Q: The target is a DUF1931 family protein from Alphaproteobacteria: MEKLFRRTGDLVLDKSDLKRLEDFLHGKVGDLVIRGEANAKANNLEVIRPWDLPITKGLQETIHRFRAANADLQLTDYFSGLVGSPPSDLAIGDEAQARFPEIAGGLSFALAETFKILDPKLKNPTTQDWDRAYRVFELLL

The starting antibody Fv is: VH: QVQLVQSGAEVKKPGASVKVSCKASGYTFTSYDIHWVRQAPGQGLEWMGYIDPLISKTKYNEKFRGKATMTSDTSASTAYMELSSLRSDDTAVYYCARDDDDDYALAYWGQGTTVTVSS VL: DIVMTQSPSTLSASVGDRVTITCKASQDIDKYLAWYQQKPGKAPKLLISDASTLQSGVPSRFSGSGSGTEFTLTISSLQPDDFATYFCQQLRLWPYTFGQGTKLEIK

The predicted pose of the binder on its target:
Amino acid sequence: MEKLFRRTGDLVLDKSDLKRLEDFLHGKVGDLVIRGEANAKANNLEVIRPWDLPITKGLQETIHRFRAANADLQLTDYFSGLVGSPPSDLAIGDEAQARFPEIAGGLSFALAETFKILDPKLKNPTTQDWDRAYRVFELLL
Amino acid sequence: QVQLVQSGAEVKKPGASVKVSCKASGYTFTSYDIHWVRQAPGQGLEWMGYIDPLISKTKYNEKFRGKATMTSDTSASTAYMELSSLRSDDTAVYYCARDDDDDYALAYWGQGTTVTVSS
Amino acid sequence: DIVMTQSPSTLSASVGDRVTITCKASQDIDKYLAWYQQKPGKAPKLLISDASTLQSGVPSRFSGSGSGTEFTLTISSLQPDDFATYFCQQLRLWPYTFGQGTKLEIK
Repeated sequence: MEKLFRRTGDLVLDKSDLKRLEDFLHGKVGDLVIRGEANAKANNLEVIRPWDLPITKGLQETIHRFRAANADLQLTDYFSGLVGSPPSDLAIGDEAQARFPEIAGGLSFALAETFKILDPKLKNPTTQDWDRAYRVFELLL
Repeated sequence: QVQLVQSGAEVKKPGASVKVSCKASGYTFTSYDIHWVRQAPGQGLEWMGYIDPLISKTKYNEKFRGKATMTSDTSASTAYMELSSLRSDDTAVYYCARDDDDDYALAYWGQGTTVTVSS
Repeated sequence: DIVMTQSPSTLSASVGDRVTITCKASQDIDKYLAWYQQKPGKAPKLLISDASTLQSGVPSRFSGSGSGTEFTLTISSLQPDDFATYFCQQLRLWPYTFGQGTKLEIK
């Protein structure tokens, strides 16, 4: 985890920042599942499929970067444990569930890039930096 | 048990280059950054940059970009800093340092390498 | 770049005195400040990380406090081994920057 943020933006997350990251990722994956449930219901499905998850172009690009970096980072198990199986009225299909670790990885890359865009010199984000990043993600995701 | 041992003092003429080494022991070399810090005679400390030896990623203080080149040899557990086009104001003690486990400080320091540039 | 300003530049004190050195950052660095001791001809030695965490092997007479832009290093009862130059360093923003130093001398 630490290497992802160093590699992306020369950023260091302390222990309280790891909790904030976990809450951010859990919240955003949960939001995708809620949107995916609505899409599956609109198509008269009882199972959320990977295509029902509304993945933006930007998130697709950071997922791709995560896949490329993950050979060295090996974060799939960490993200699997962290995001787990979000609550849903519909069953989450196995293929959709299998994407959650890479979605969390992509969101982490996107967050690191957001910190870097907001302050190119930043090493250790503080509460104000996190609040600014959250506001960006609330506008776009 | 963490130890950083630097190469010996160097006397150089203006326009030459010098390569300072920093051999690490007592920890997994690729798990931590190696920072370089300079101290001109009678002066304070200046951070020059770091290298991540796992991926050979460098970050330079802009003041030293083009002057300093940081490299590493993971098989030798050794970091290097090369100074090019030396001038008399490059005369200083050059330290390597490793950060602590949480990146809150430079916890371990080499003994320093004195580089003297005189005509 | 963040400017770190130490006060005083030179401090004369006697063994047994309580001394305080101040470090001011030009912008908010939260808790990301370290203190170092340096004796002539020697490398700096880390005393305190994250503003207030005493490093292993450093005597308990050393303490650090502060957050944001103002920080202090305190030596509660000065010992002969404590006469040295002290530097603060910020580690929140790139590039890392050091204070100009405070020389602690025998009165």

How does it sit?

A: Numbering runs sequentially along each chain; antibody residues are marked heavy or light, and the rest are the target's. Heavy D33, D99 and D103 form salt bridges with R6, while heavy Y50, K57 and K59 hold D10. Light CDR3 lies along the target loop from K121 to N124. All structures and outcomes here are computed, not measured. Each round modifies the template, the best design so far.

Q: Are light R to K at position 92 and L to Q at 93 worth making?

A: Probably not; binding is predicted to fall. Light K92 keeps arginine's contacts, including the D129 salt bridge. Light Q93 trades L122 packing for a hydrogen bond to D119, possibly a poor exchange.

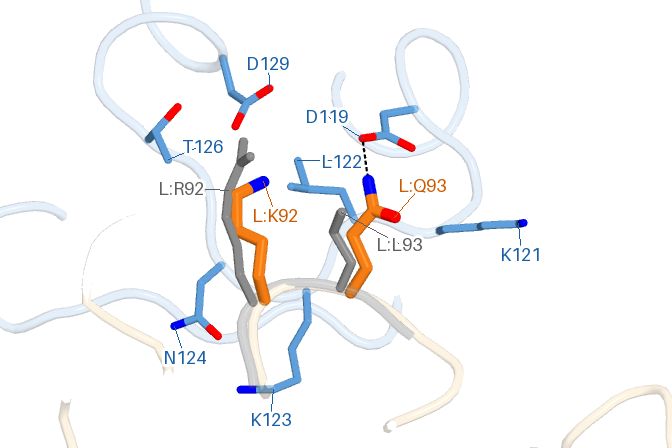
Light substitutions at 92 and 93 near D119, L122 and D129, with old side chains gray, new ones orange and target residues blue. Here and below, any dashes link polar atoms that lie close in one sampled model; only those that persist from model to model count as bonds in the text.

Q: Is binding better or worse with heavy Y to R at position 104 and light Y to K at 32?

A: Far worse, by prediction. Both tyrosines contact D14 in the template. The variant cannot be placed reliably, so its contacts are unknown.

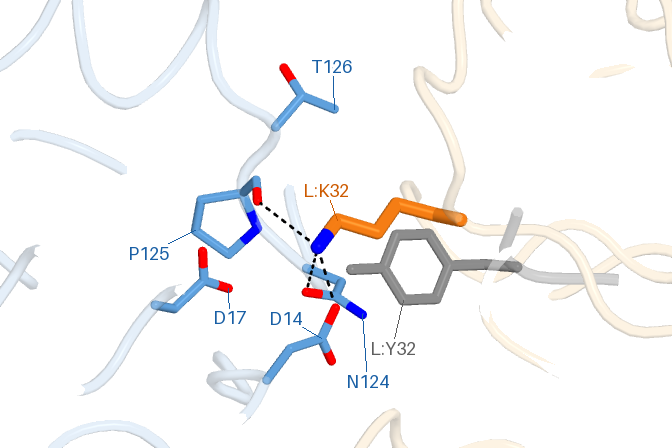
Light Y to K at position 32, near D14 and N124.

Q: How does binding change with heavy D to L at position 33, plus light D to I at 30, L to W at 93 and Y to F at 96?

A: Predicted binding erodes. The new aromatics keep the old packing, but heavy L33 loses the R6 salt bridge, light I30 leaves T126, and the pose shifts.

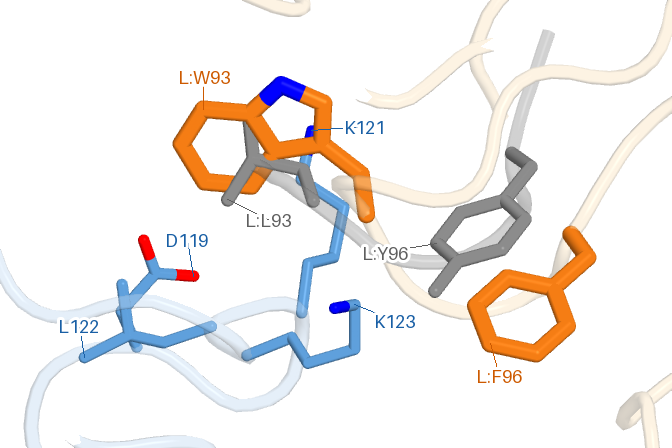
Light substitutions at 93 and 96, beside K121, L122 and K123.

Q: Do light Y to F at position 32 and R to P at 92 give the target a stronger partner?

A: No, a far weaker one is predicted, with no dependable pose. Phenylalanine lacks the hydroxyl for bonding to D14. Proline cannot pair with D129 and may disrupt the backbone hydrogen bonds to K123 and N124.

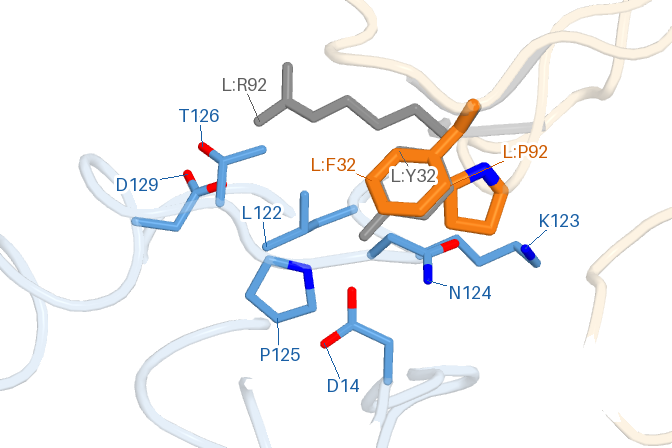
Light substitutions at 32 and 92, overlaid on the template's pose near D14 and N124.

Q: Would heavy L to E at position 54 with Y to M at 104 outcompete the template?

A: Plausibly yes; predicted binding improves. Where leucine only rests against K3, heavy E54 forms salt bridges with K3 and R7. Heavy M104 merely grazes D14 and N124, so charge pairing seems the likelier cause, though neither substitution is isolated. This becomes the template.

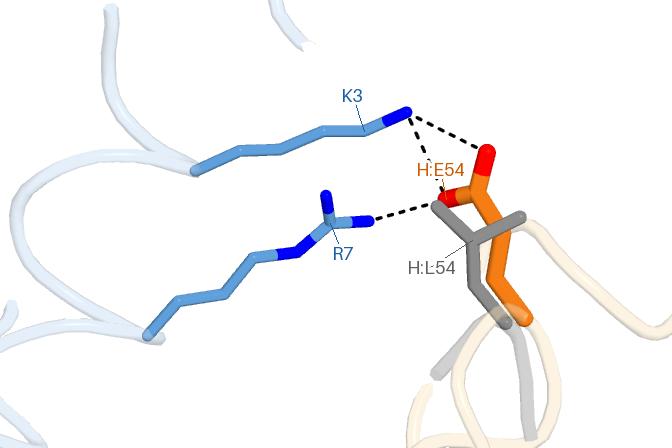
Heavy L to E at position 54, beside K3 and R7.

Q: What about heavy D to S at position 52 with light R to N at 92? Worth it?

A: Probably not; a large drop is predicted, and the pose is uncertain. Heavy D52 only brushes R7, whereas light R92 pairs with D129, which neutral asparagine cannot do.

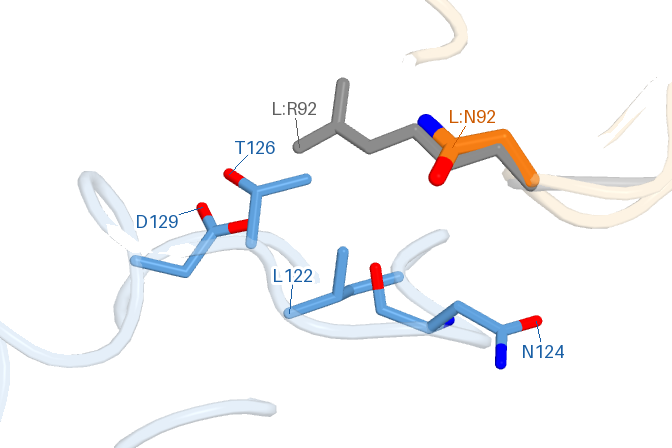
Light R to N at position 92, overlaid on the template's pose near N124 and D129.

Q: I might order heavy S to D at position 31 with light K to D at 31, L to R at 93 and Y to A at 96. Better or worse?

A: Neither; predicted binding is about the same, so the template stays. Light R93 gains a D119 salt bridge, perhaps offset by light D31 losing D14 and light A96 losing K123.

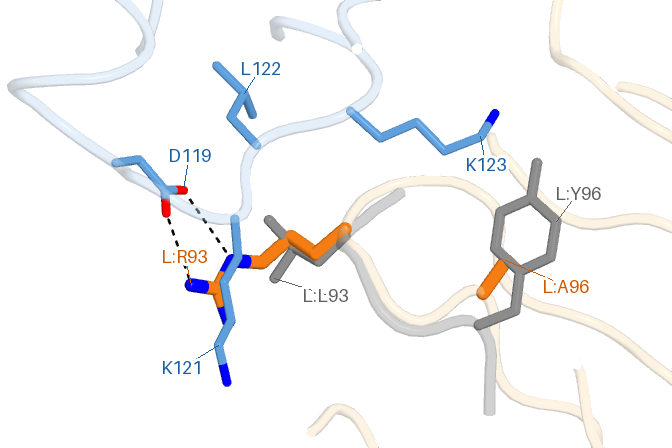
Light substitutions at 93 and 96, near D119 and K123.

Q: What do heavy A to L at position 105 and light L to R at 93 do?

A: They boost predicted binding, and both join the template. Light R93 exchanges L122 packing for K121 packing and the D119 salt bridge, this time with light Y96 still against K123. Heavy 105 makes no lasting contact either way, though it could act indirectly.

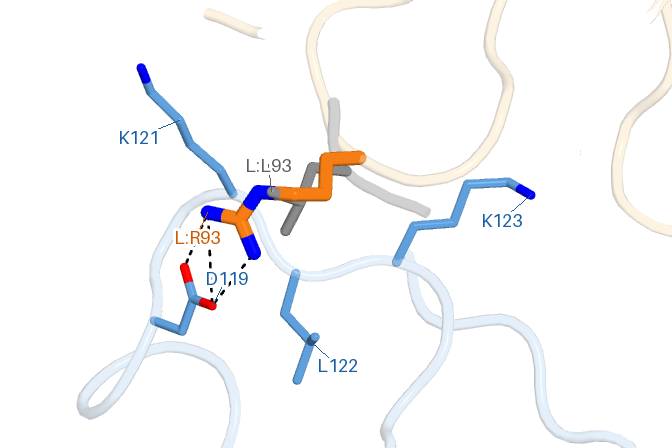
Light L to R at position 93, near D119, K121 and L122.

Q: Do heavy E to Q at position 54 and light Y to E at 96 make a stronger partner?

A: No, a weaker one is expected. Heavy Q54 replaces the K3 and R7 salt bridges with a hydrogen bond to R7. Light E96 gains a salt bridge to K123, but heavy D103 loses its own, so that may add little.

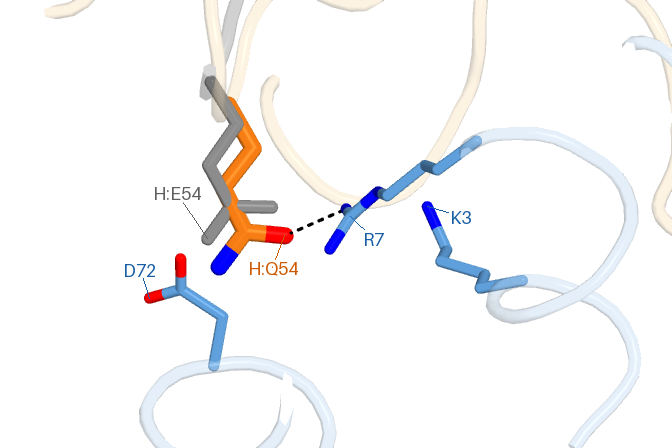
Heavy E to Q at position 54, near K3, R7 and D72.

Q: Would heavy Y to W at position 50 with K to R at 59 outcompete the template?

A: No, it is predicted to lose. Heavy R59 preserves the D10 salt bridge, but heavy W50 only leans on D10, without tyrosine's hydrogen bond. That carboxylate may prefer a well-placed hydroxyl to a larger ring.

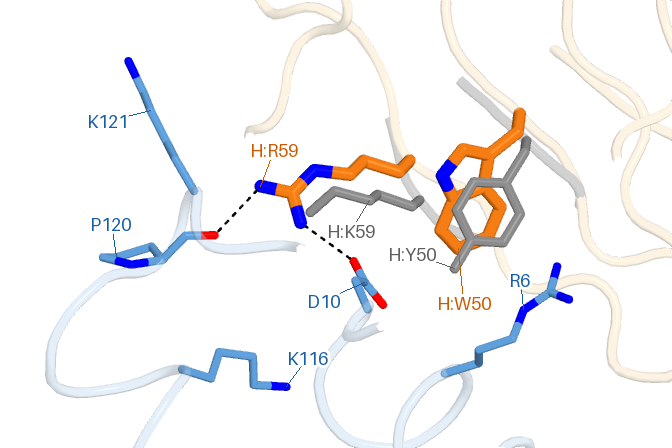
Heavy substitutions at 50 and 59, near D10 and P120.

Q: Is it worth combining heavy M to Y at position 104 with light Y to K at 32, R to L at 93 and Y to L at 96?

A: Probably not; modelled binding falls. Light K32 gains a D14 salt bridge, but light L93 gives up D119, and heavy Y104 and D103 both lose hold of K123.

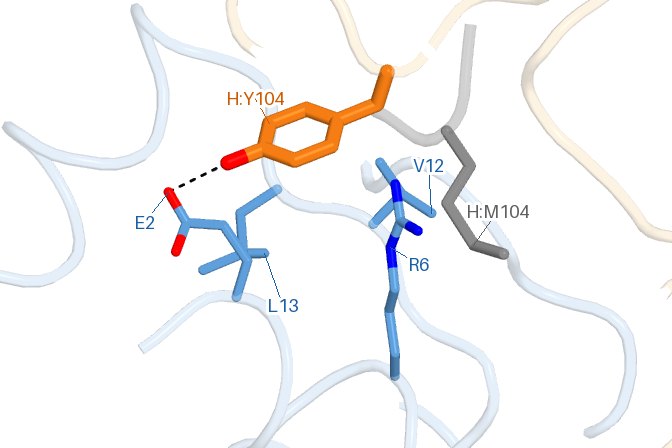
Heavy M to Y at position 104 near R6 and V12, with the template overlaid on the new pose.

Q: Better or worse with light R to S at position 93 and Y to L at 96?

A: Worse; predicted binding drops. Light L96 still lies against K123, so the likelier cost is light S93, which is short, uncharged and loses the D119 salt bridge.

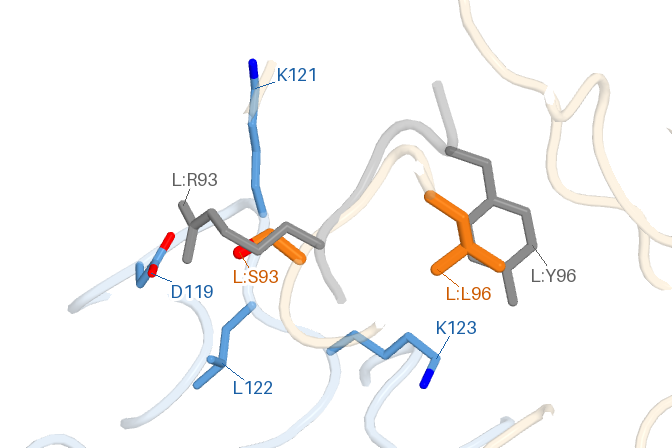
Light substitutions at 93 and 96, near D119, K121 and K123.

Q: Explain the effect of heavy D to S at position 33, E to R at 54, D to G at 101 and M to F at 104.

A: Together they boost predicted binding and become the template. Heavy F104 keeps methionine's packing against R6, V12 and K123 and adds D10. Heavy G101 makes a backbone hydrogen bond to R6, perhaps helped by glycine's flexibility. Heavy R54 abandons its K3 and R7 salt bridges for one with D72. The gains apparently outweigh its like charge near R7 and heavy S33 losing the R6 salt bridge.

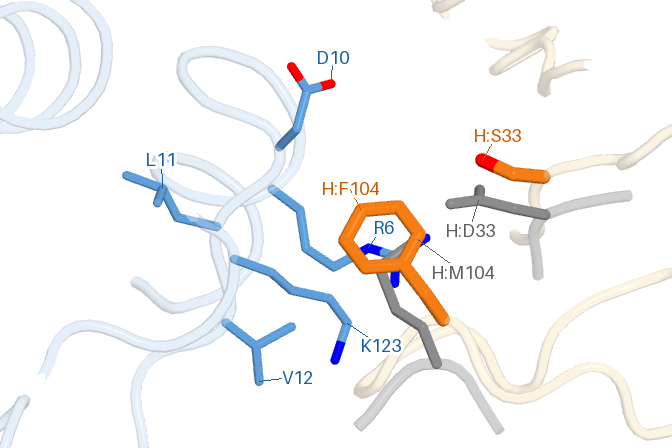
Heavy substitutions at 33 and 104, near R6, D10, V12 and K123.

Q: Does the target get a stronger partner from heavy Y to K at position 50, D to N at 102 and F to Y at 104, plus light R to S at 93?

A: No, a much weaker one is predicted. Heavy K50 loses D10, heavy N102 loses the backbone bond to R6, and light S93 loses D119. Heavy Y104 only skims K123 and N124, leaving phenylalanine's broad packing unreplaced.

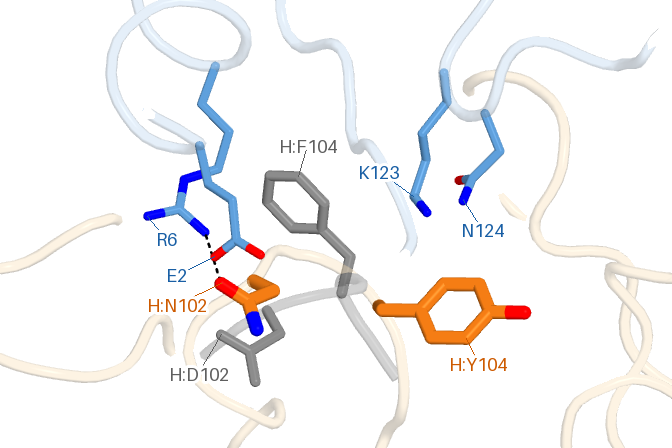
Heavy substitutions at 102 and 104 near R6 and K123, with the template overlaid on the new pose.

Q: Would heavy G to Y at position 101 and F to E at 104, with light L to D at 91 and R to L at 92, outcompete the template?

A: No, it is predicted to lose badly. The original residues hold R6, K123 and N124, and the variant has no trustworthy pose. One guess is that heavy E104 sacrifices packing while repelling D10.

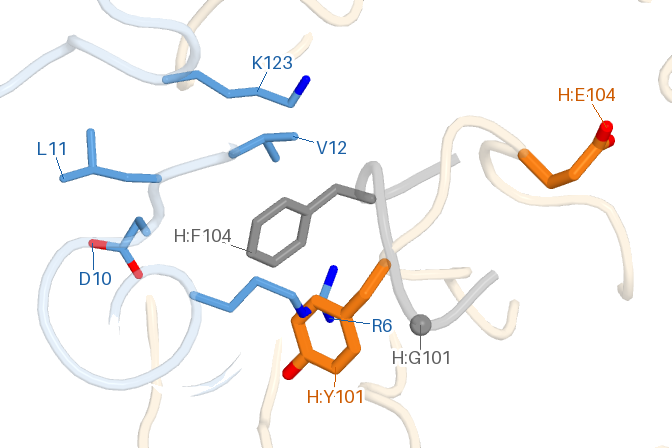
Heavy substitutions at 101 and 104, overlaid on the template's pose near R6 and D10.

Q: Are heavy Y to F at position 50 and F to R at 104 worth making?

A: Probably not; predicted binding falls steeply, and no reliable pose emerges. Heavy F50 lacks the hydroxyl that bonds to D10, and heavy R104 would presumably put positive charge between R6 and K123.

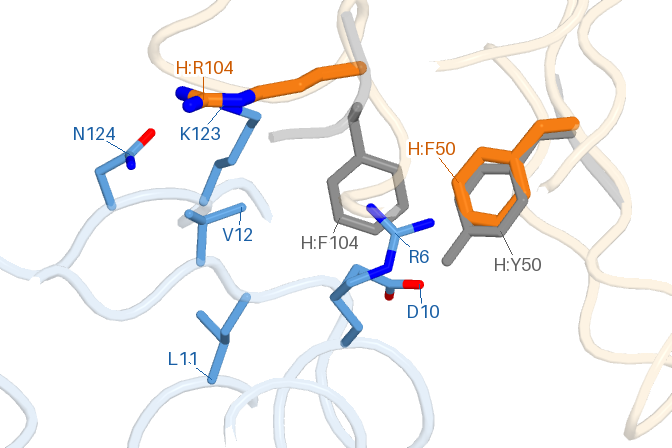
Heavy substitutions at 50 and 104, overlaid on the template's pose near R6, D10 and K123.

Q: Which design comes out best?

A: The one from round thirteen, predicted to bind far better than the start, with a confidently modelled interface. It carries heavy S33, R54, G101, F104 and L105, plus light R93: VH: QVQLVQSGAEVKKPGASVKVSCKASGYTFTSYSIHWVRQAPGQGLEWMGYIDPRISKTKYNEKFRGKATMTSDTSASTAYMELSSLRSDDTAVYYCARDDGDDFLLAYWGQGTTVTVSS VL: DIVMTQSPSTLSASVGDRVTITCKASQDIDKYLAWYQQKPGKAPKLLISDASTLQSGVPSRFSGSGSGTEFTLTISSLQPDDFATYFCQQLRRWPYTFGQGTKLEIK

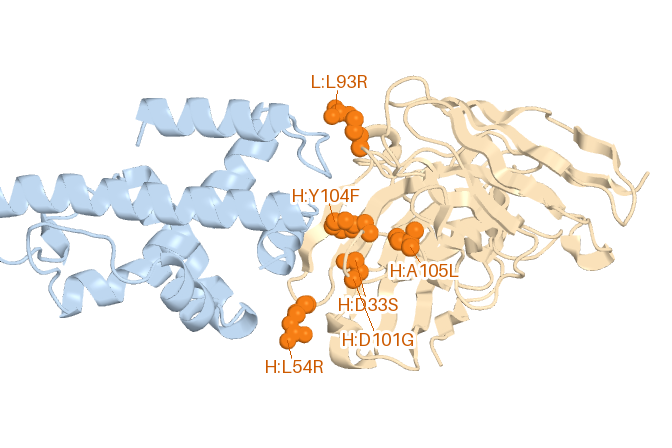
The final complex, target pale blue and binder pale orange, with side chains that differ from the start as orange spheres.

Q: What does this target want from a binder?

A: The predictions favor a nonpolar side chain at heavy 104, phenylalanine in the best design, amid R6, D10, V12 and K123. Around it they favor complementary polar groups: heavy Y50, K57 and K59 for D10, heavy D99 for R6, and light R93 for D119. Heavy 54 can find salt bridges with either charge. Light W94 and Y96 supply aromatic packing against K123, while backbone hydrogen bonds secure that loop and R6.

They disfavor charge at heavy 104, giving up light R93, and replacing heavy Y50, light Y32 or light R92. Those substitutions always come with others, so each warning is an inference.